Q: What is the target, and where on it does the binder sit?

A: It is a DUF2203 family protein from Chloroflexota, possibly just one domain of it. The site is mostly helical, with some strand and loop, and mixes hydrophobic and charged side chains. All structures here are computed, and every verdict on binding comes from a predicted interface, not a measurement.

Q: The target sequence is: METRYFSVEEANELLADIEPLMERLLERRTKVVESRQQIYQLLAAGNSDFGGPAASELAQDFMVIERLARKIRSHGCIIKDLNNGLVDFLSKRDGREIYLCWRYGEPRVEFFHELHMGFKGRQHI

The starting design, a 66-residue minibinder, is: DEDDENLKEEDYEFLKLVKEFFKDIFKVHEKKDEVEKDYEKLIENAKKMTVKEFFKELEKILKKFL

Here is the predicted structure of the unmutated complex.
Amino acid sequence: METRYFSVEEANELLADIEPLMERLLERRTKVVESRQQIYQLLAAGNSDFGGPAASELAQDFMVIERLARKIRSHGCIIKDLNNGLVDFLSKRDGREIYLCWRYGEPRVEFFHELHMGFKGRQHI
Amino acid sequence: DEDDENLKEEDYEFLKLVKEFFKDIFKVHEKKDEVEKDYEKLIENAKKMTVKEFFKELEKILKKFL
């Protein structure tokens, strides 16, 4: 199918939809990380008494994260780093392909980088 | 239906989160070699599974583990 390119304006318009989804995703990720820390500490101390409801809840947490990630990607963007909420939009600059780059917490899409570069290589638009 | 779709290549960041959850946790559980094998099989087959199948198997692994 055809490749979609985003303008800076289009990417910024999508943030109204993407930002709330990423917020919910990262909140649920935090819950999973906290659950892991509790389980690890109890297992390291020789305890293993959590039960089936906790397992089902954790599986549901993972499922919610995947669904939110899929919803974000349905706008045509790429999640590059789920831990930091990093999203790229394929675009063009001076006739070549680049990624417009947004990290959760930034108020707008204001950075880009070459396709083979990452967040560390991004430049201000 | 979303649950009938396979996990895709774009889900690699999600799969990394699952892997991070299980990283080193098997070392502190003395009798979980069986669960670790089930986990490894799940990760190996993830991209060939529907979303529904993946989370059903993940839940089974977590129930054995917890």

What does the substitution F14Y do?

A: Binder Phe14, in helix 1, lies against target Phe62 and Glu66. The change is predicted to impair binding. Tyrosine keeps both contacts, adds target Ile65 and hydrogen-bonds to the Phe62 backbone, while binder Leu7 leaves Glu66. The hydroxyl may cost more to bury than its bond repays.

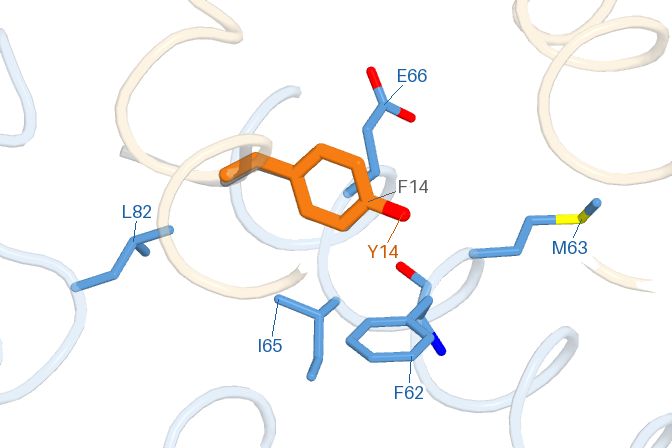
F14Y near target Phe62, Ile65 and Glu66, with the old side chain gray, the new one orange and target residues blue. Dashes in these pictures mark polar contacts in a single prediction; only those that persist from model to model count as bonds in the text.

Q: What about L58F, in helix 3?

A: Binder Leu58 touches target Phe62. The mutant is predicted to be harmless, but no better, and is not kept. The ring also reaches target Ala59, while binder Ile25 loses target Leu43, so gains and losses may cancel.

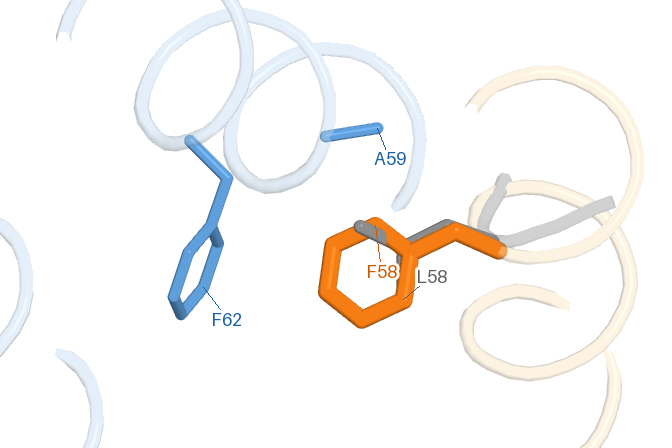
L58F beside target Ala59 and Phe62.

Q: And D11E, in the N-terminal loop?

A: Binder Asp11 forms a salt bridge with target Arg73, close to the like-charged target Glu66. The modelled interface deteriorates. Glutamate makes no lasting contact, and binder Leu7 again leaves Glu66. The bridge probably depends on reach as well as charge.

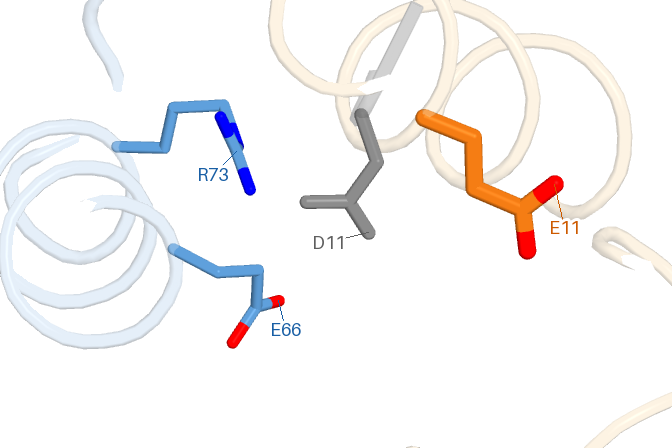
D11E with target Glu66 and Arg73.

Q: How do E13S, L17M and K63M fare together?

A: Binder Glu13 rests on target Lys80 and Leu82, hydrogen-bonding to the latter's backbone, near Asp81. Leu17 meets target Arg29, Phe62 and Ile65, and Lys63 meets target Ala55. The result is a large predicted loss. Ser13 retains only Leu82, Met17 misses Arg29, and Met63 stays on Ala55. Thinner contact along helix 1 may be responsible, but no single substitution can be blamed.

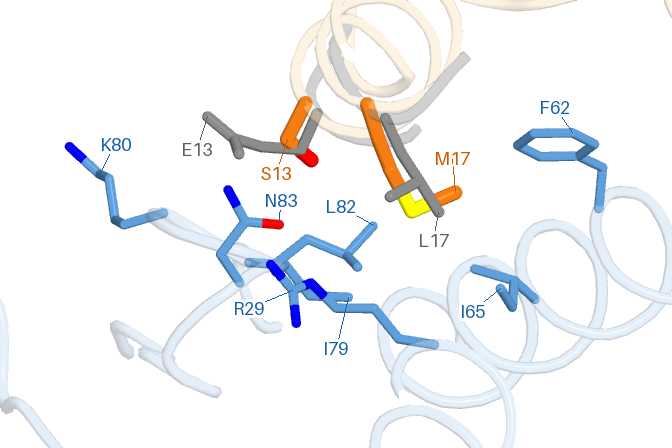
E13S and L17M among target Arg29, Phe62, Ile65, Lys80 and Leu82.

Q: What happens with L7I?

A: Binder Leu7, in the N-terminal loop, leans on target Glu66. This substitution is predicted to destabilize the complex. Isoleucine finds no stable partner, perhaps because branching nearer the backbone changes its reach.

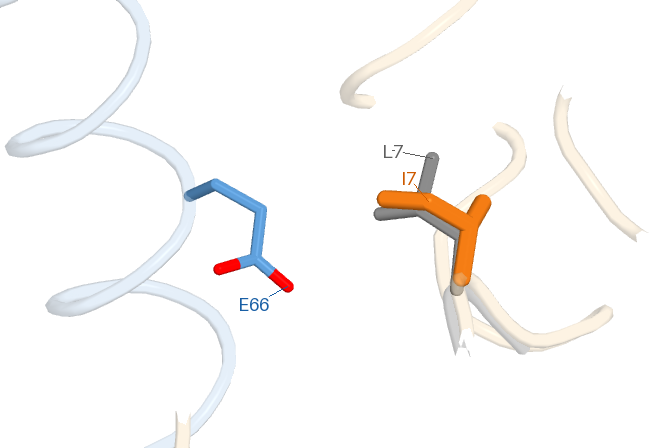
L7I near target Glu66.

Q: And E2P, L7N and D11G in that same loop?

A: Binder Glu2 contacts target Arg70, partly through a backbone hydrogen bond, Leu7 touches target Glu66, and Asp11 pairs with target Arg73. The combination is predicted to be very harmful, and the mutant cannot be placed reliably. Removing two acids facing arginines, along with a hydrophobic contact, plausibly unmoors the loop.

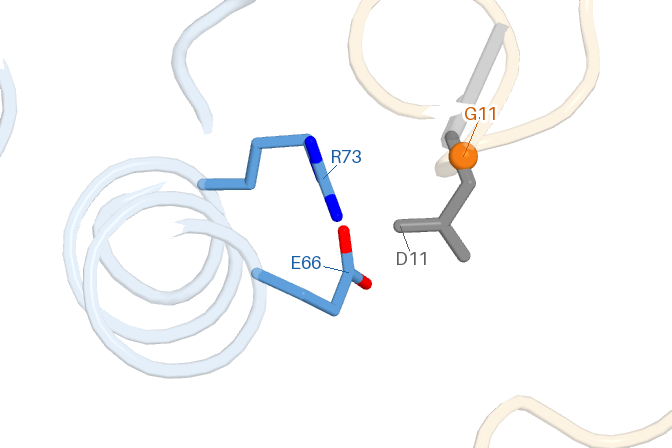
D11G with target Glu66 and Arg73.

Q: What does L17M do alone?

A: Binder Leu17 sits against target Arg29, Phe62 and Ile65. The substitution is predicted to improve binding, and this mutant becomes the working design. Methionine keeps all three partners. Binder Phe14 gains target Ile65, Phe21 gains target Ile39, and Asp24 forms a salt bridge with target Arg36, although three hydrogen bonds involving backbone disappear. The flexible, unbranched side chain may let helix 1 settle more snugly.

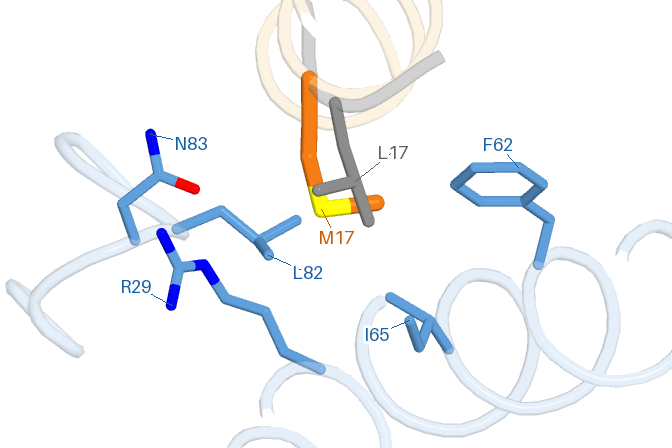
L17M among target Arg29, Phe62 and Ile65.

Q: With Met17 in place, what about F14Y?

A: Binder Phe14 now touches target Phe62, Ile65 and Glu66. The modelled interface deteriorates sharply. Tyrosine retains those partners and bonds to the Phe62 backbone, so the contacts alone don't explain the drop. Burying a polar group remains a possible cost.

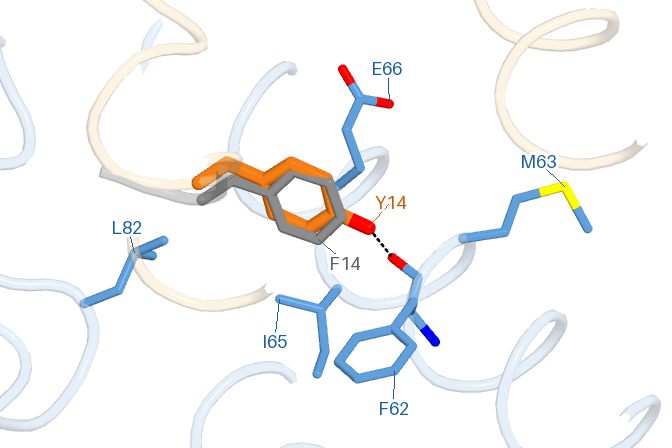
F14Y against target Phe62, Ile65 and Glu66.

Q: And E10D?

A: Binder Glu10, in the N-terminal loop, rests against target Arg73. Shortening it brings a predicted loss. Aspartate keeps that contact and adds a backbone hydrogen bond to Arg73, but the binder's Phe14, Phe21 and Asp24 lose the contacts that came with Met17. That shift in helix 1 may matter more than the local change.

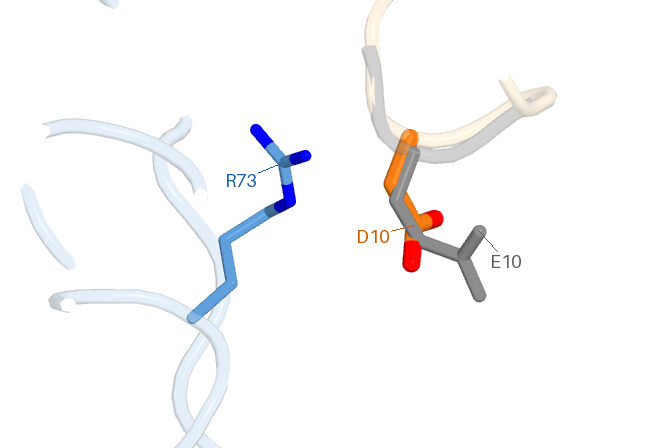
E10D beside target Arg73.

Q: What does V28P do?

A: Binder Val28, in the loop after helix 1, has no consistent target contact in the working design. The substitution is predicted to be harmless, with no gain, and is not kept. Proline makes no lasting contact either, and the loop apparently tolerates its rigidity.

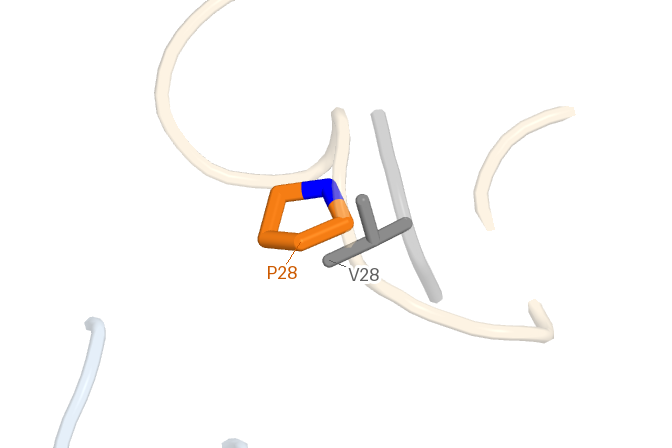
V28P, with no target residue close enough to draw.

Q: How does I25L fare?

A: Binder Ile25, in helix 1, nestles against target Arg36, Ile39 and Tyr40. The swap is predicted to be harmful. Leucine keeps Ile39 and Tyr40 but not Arg36. Despite new contacts elsewhere, binder Asp24 loses its hydrogen bond to Tyr40 and Phe26 leaves target Leu43. Isoleucine's shape probably suits this patch better.

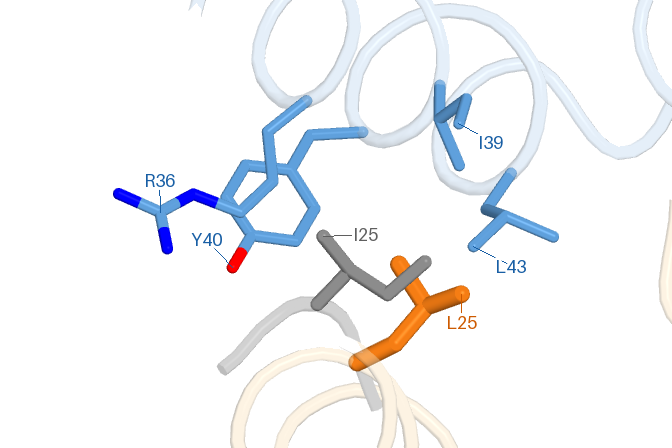
I25L among target Arg36, Ile39, Tyr40 and Leu43.

Q: What about F14M, F21Y and F65K?

A: Binder Phe14 covers target Phe62, Ile65 and Glu66, while Phe21 spans target Val32, Arg36, Ile39, Leu58 and Phe62. Binder Phe65 only grazes target Leu43. The trio is predicted to destabilize the complex severely, and no dependable binding arrangement emerges. Losing two rings and adding a hydroxyl to a third likely spoils hydrophobic packing, though their shares are unknown.

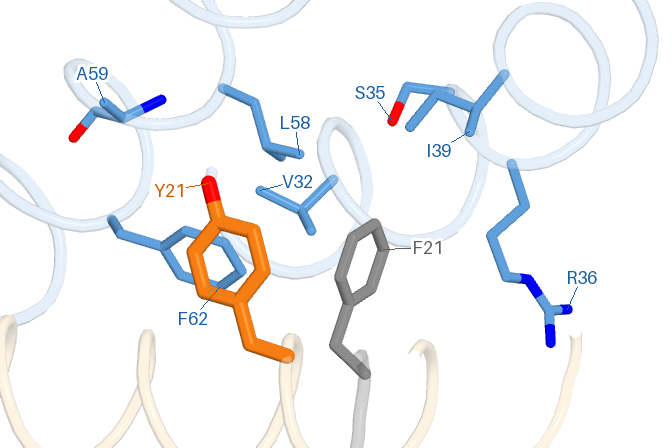
F21Y, laid onto the earlier design's pose, among target Val32, Arg36, Ile39, Leu58 and Phe62.

Q: And M17W, L58Y and L66F?

A: Binder Met17 touches target Arg29, Phe62 and Ile65, binder Leu58 touches target Phe62, and the C-terminal Leu66 touches target Leu43 and Ala55. Together they are predicted to impair binding. Each ring keeps the old partners and adds more: on the target, Trp17 hydrogen-bonds to Asn83, Tyr58 reaches Ala59, and Phe66 reaches Ile39, Gly51 and Ala54. Yet binder Phe55 loses target Glu66 and binder Leu62 loses Ala59, so the bulk may displace helix 3.

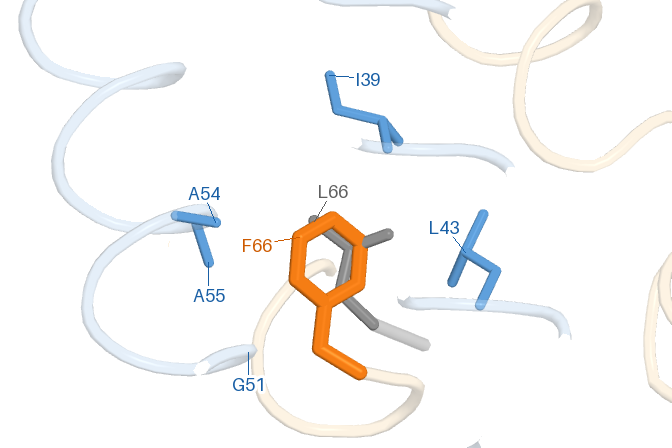
L66F among target Ile39, Leu43, Gly51, Ala54 and Ala55.

Q: What comes of F21T, F55A and L66V?

A: Binder Phe21 fills the patch between target Val32, Arg36, Ile39, Leu58 and Phe62. Phe55, in helix 3, meets target Phe62, Met63 and Glu66, and Leu66 meets target Leu43 and Ala55. A large predicted loss follows, with the binder's position left uncertain. Shrinking all three probably removes too much hydrophobic surface.

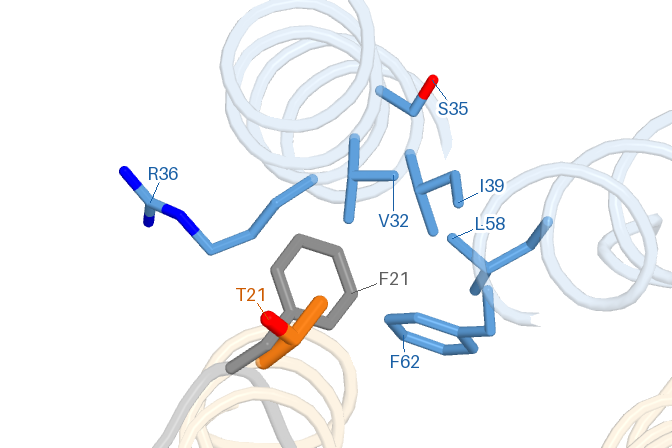
F21T among target Val32, Arg36, Ile39, Leu58 and Phe62.

Q: And E5T, F14Y and L58D?

A: Binder Glu5, in the N-terminal loop, forms a salt bridge with target Arg70, while binder Phe14 and Leu58 both contact target Phe62. The mutant is predicted to impair binding greatly and has no trustworthy docked structure. F14Y is already unfavorable alone, and removing a bridging acid while placing a charge beside Phe62 could add to that.

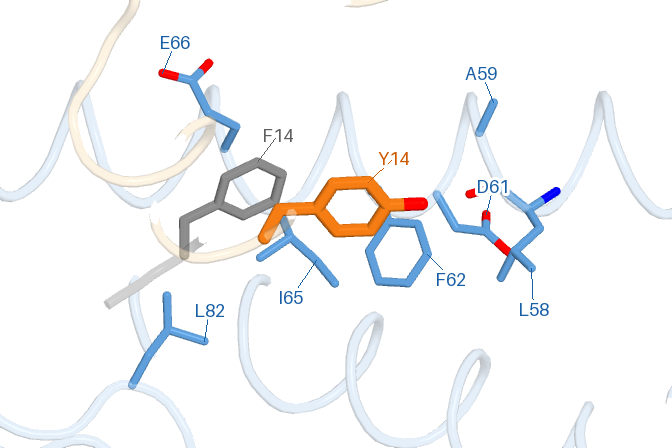
F14Y, laid onto the earlier design's pose, near target Phe62, Ile65 and Glu66.

Q: What about E10D, V28P and K47L?

A: Binder Glu10 rests on target Arg73, while neither Val28 nor Lys47, in helix 2, has a regular target partner. The set is predicted to stabilize the complex, and all three enter the working design. Asp10 adds its backbone hydrogen bond to Arg73, Pro28 and Leu47 stay off the target, and binder Lys8 nears the like-charged target Arg70. These contacts don't explain the gain. E10D alone is unfavorable, V28P alone is neutral and K47L is untested alone, so the credit stays with the combination.

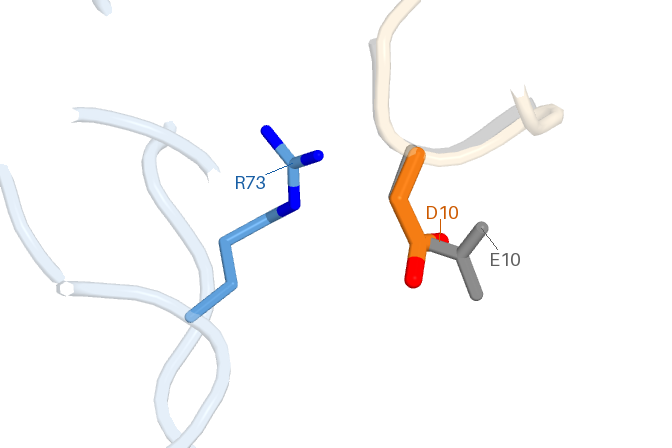
E10D next to target Arg73.

Q: From there, how do F14Y, F22L and I25L fare?

A: All lie in helix 1. Binder Phe14 touches target Phe62, Ile65 and Glu66, Phe22 has no persistent contact, and Ile25 touches target Arg36, Ile39 and Tyr40. The modelled interface deteriorates. Tyr14 adds target Leu82 and the bond to the Phe62 backbone, Leu22 stays clear, and Leu25 keeps all three partners. Binder Asp10 loses its hydrogen bond to target Arg73 and Glu13 leaves target Lys80, suggesting a disturbance near the start of the helix.

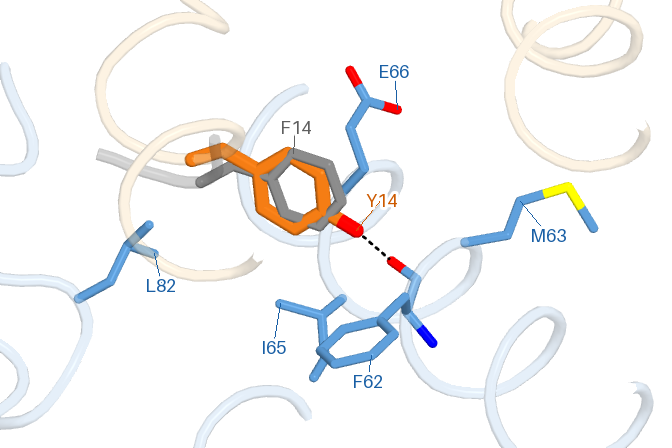
F14Y among target Phe62, Ile65, Glu66 and Leu82.

Q: And F14Y alone on this working design?

A: Binder Phe14 starts from the same contacts with target Phe62, Ile65 and Glu66. The substitution is predicted to be very harmful. Tyrosine keeps them and again bonds to the Phe62 backbone, while binder Asp10 loses its bond to target Arg73. The hydroxyl seems a poor fit, though the contacts don't show why it costs more here than alongside F22L and I25L.

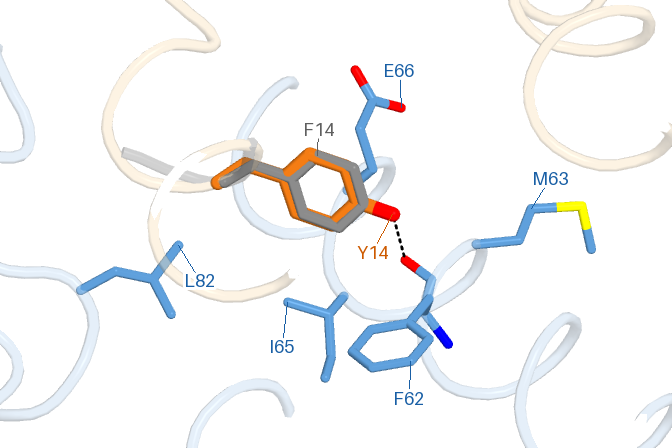
F14Y beside target Phe62, Ile65 and Glu66.

Q: What does D11Q do?

A: Binder Asp11 now bridges target Arg70 and Arg73 while lying against target Glu66. The outcome is a predicted loss. Glutamine hydrogen-bonds to Glu66 and touches Arg73, but forms neither salt bridge. Binder Asp10 picks up a bridge to Arg73, while Glu5 loses its own to Arg70. Pairing with the arginines apparently matters more than relieving the repulsion from Glu66.

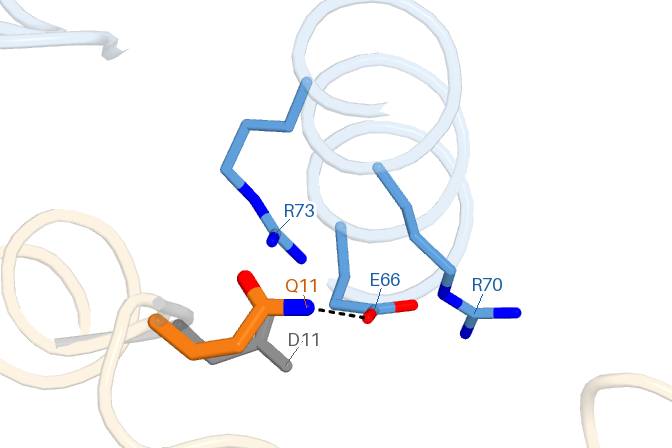
D11Q among target Glu66, Arg70 and Arg73.

Q: Which design comes out best overall?

A: The one carrying L17M, E10D, V28P and K47L. It has a confidently modelled interface and is predicted to bind far better than the start.

Its sequence is: DEDDENLKEDDYEFLKMVKEFFKDIFKPHEKKDEVEKDYEKLIENALKMTVKEFFKELEKILKKFL

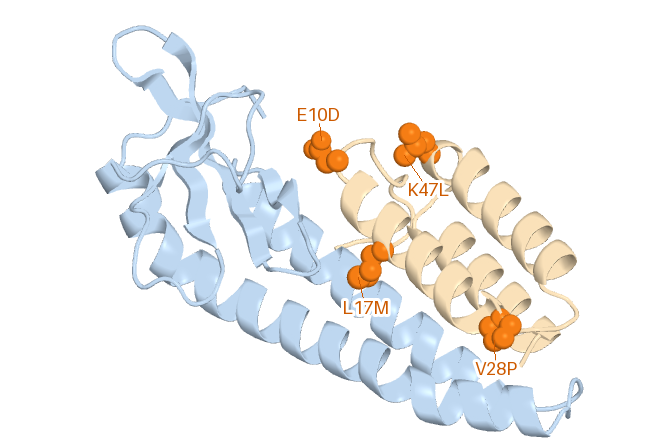
The whole final complex, with the target pale blue, the binder pale orange and side chains that differ from the start as orange spheres.

Q: What does this target want from a binder?

A: The predictions favor a hydrophobic cluster around target Phe62, made by binder Phe14, Met17, Val18, Phe21, Phe55 and Leu58. Position 14 does better with phenylalanine than tyrosine, 17 with flexible methionine than leucine, and 58 accepts leucine or phenylalanine. Binder Ile25 suits target Ile39 and Tyr40, with Asp24 pairing with target Arg36 nearby. The large hydrophobic side chains at binder 21, 55 and 66 look worth keeping, though they change only in combinations.

At the charged edge, the predictions favor acids facing target Arg67, Arg70 and Arg73, supplied by binder Asp3, Glu5 and the short Asp11, with Leu7 against target Glu66. Asp10 is favored only in company with Pro28 and Leu47. They disfavor polar groups in the hydrophobic cluster, lengthening or neutralizing Asp11, swapping leucine and isoleucine at 7 or 25, and enlarging or shrinking several packing residues at once. An extra hydrogen bond or contact is not in itself a predicted gain.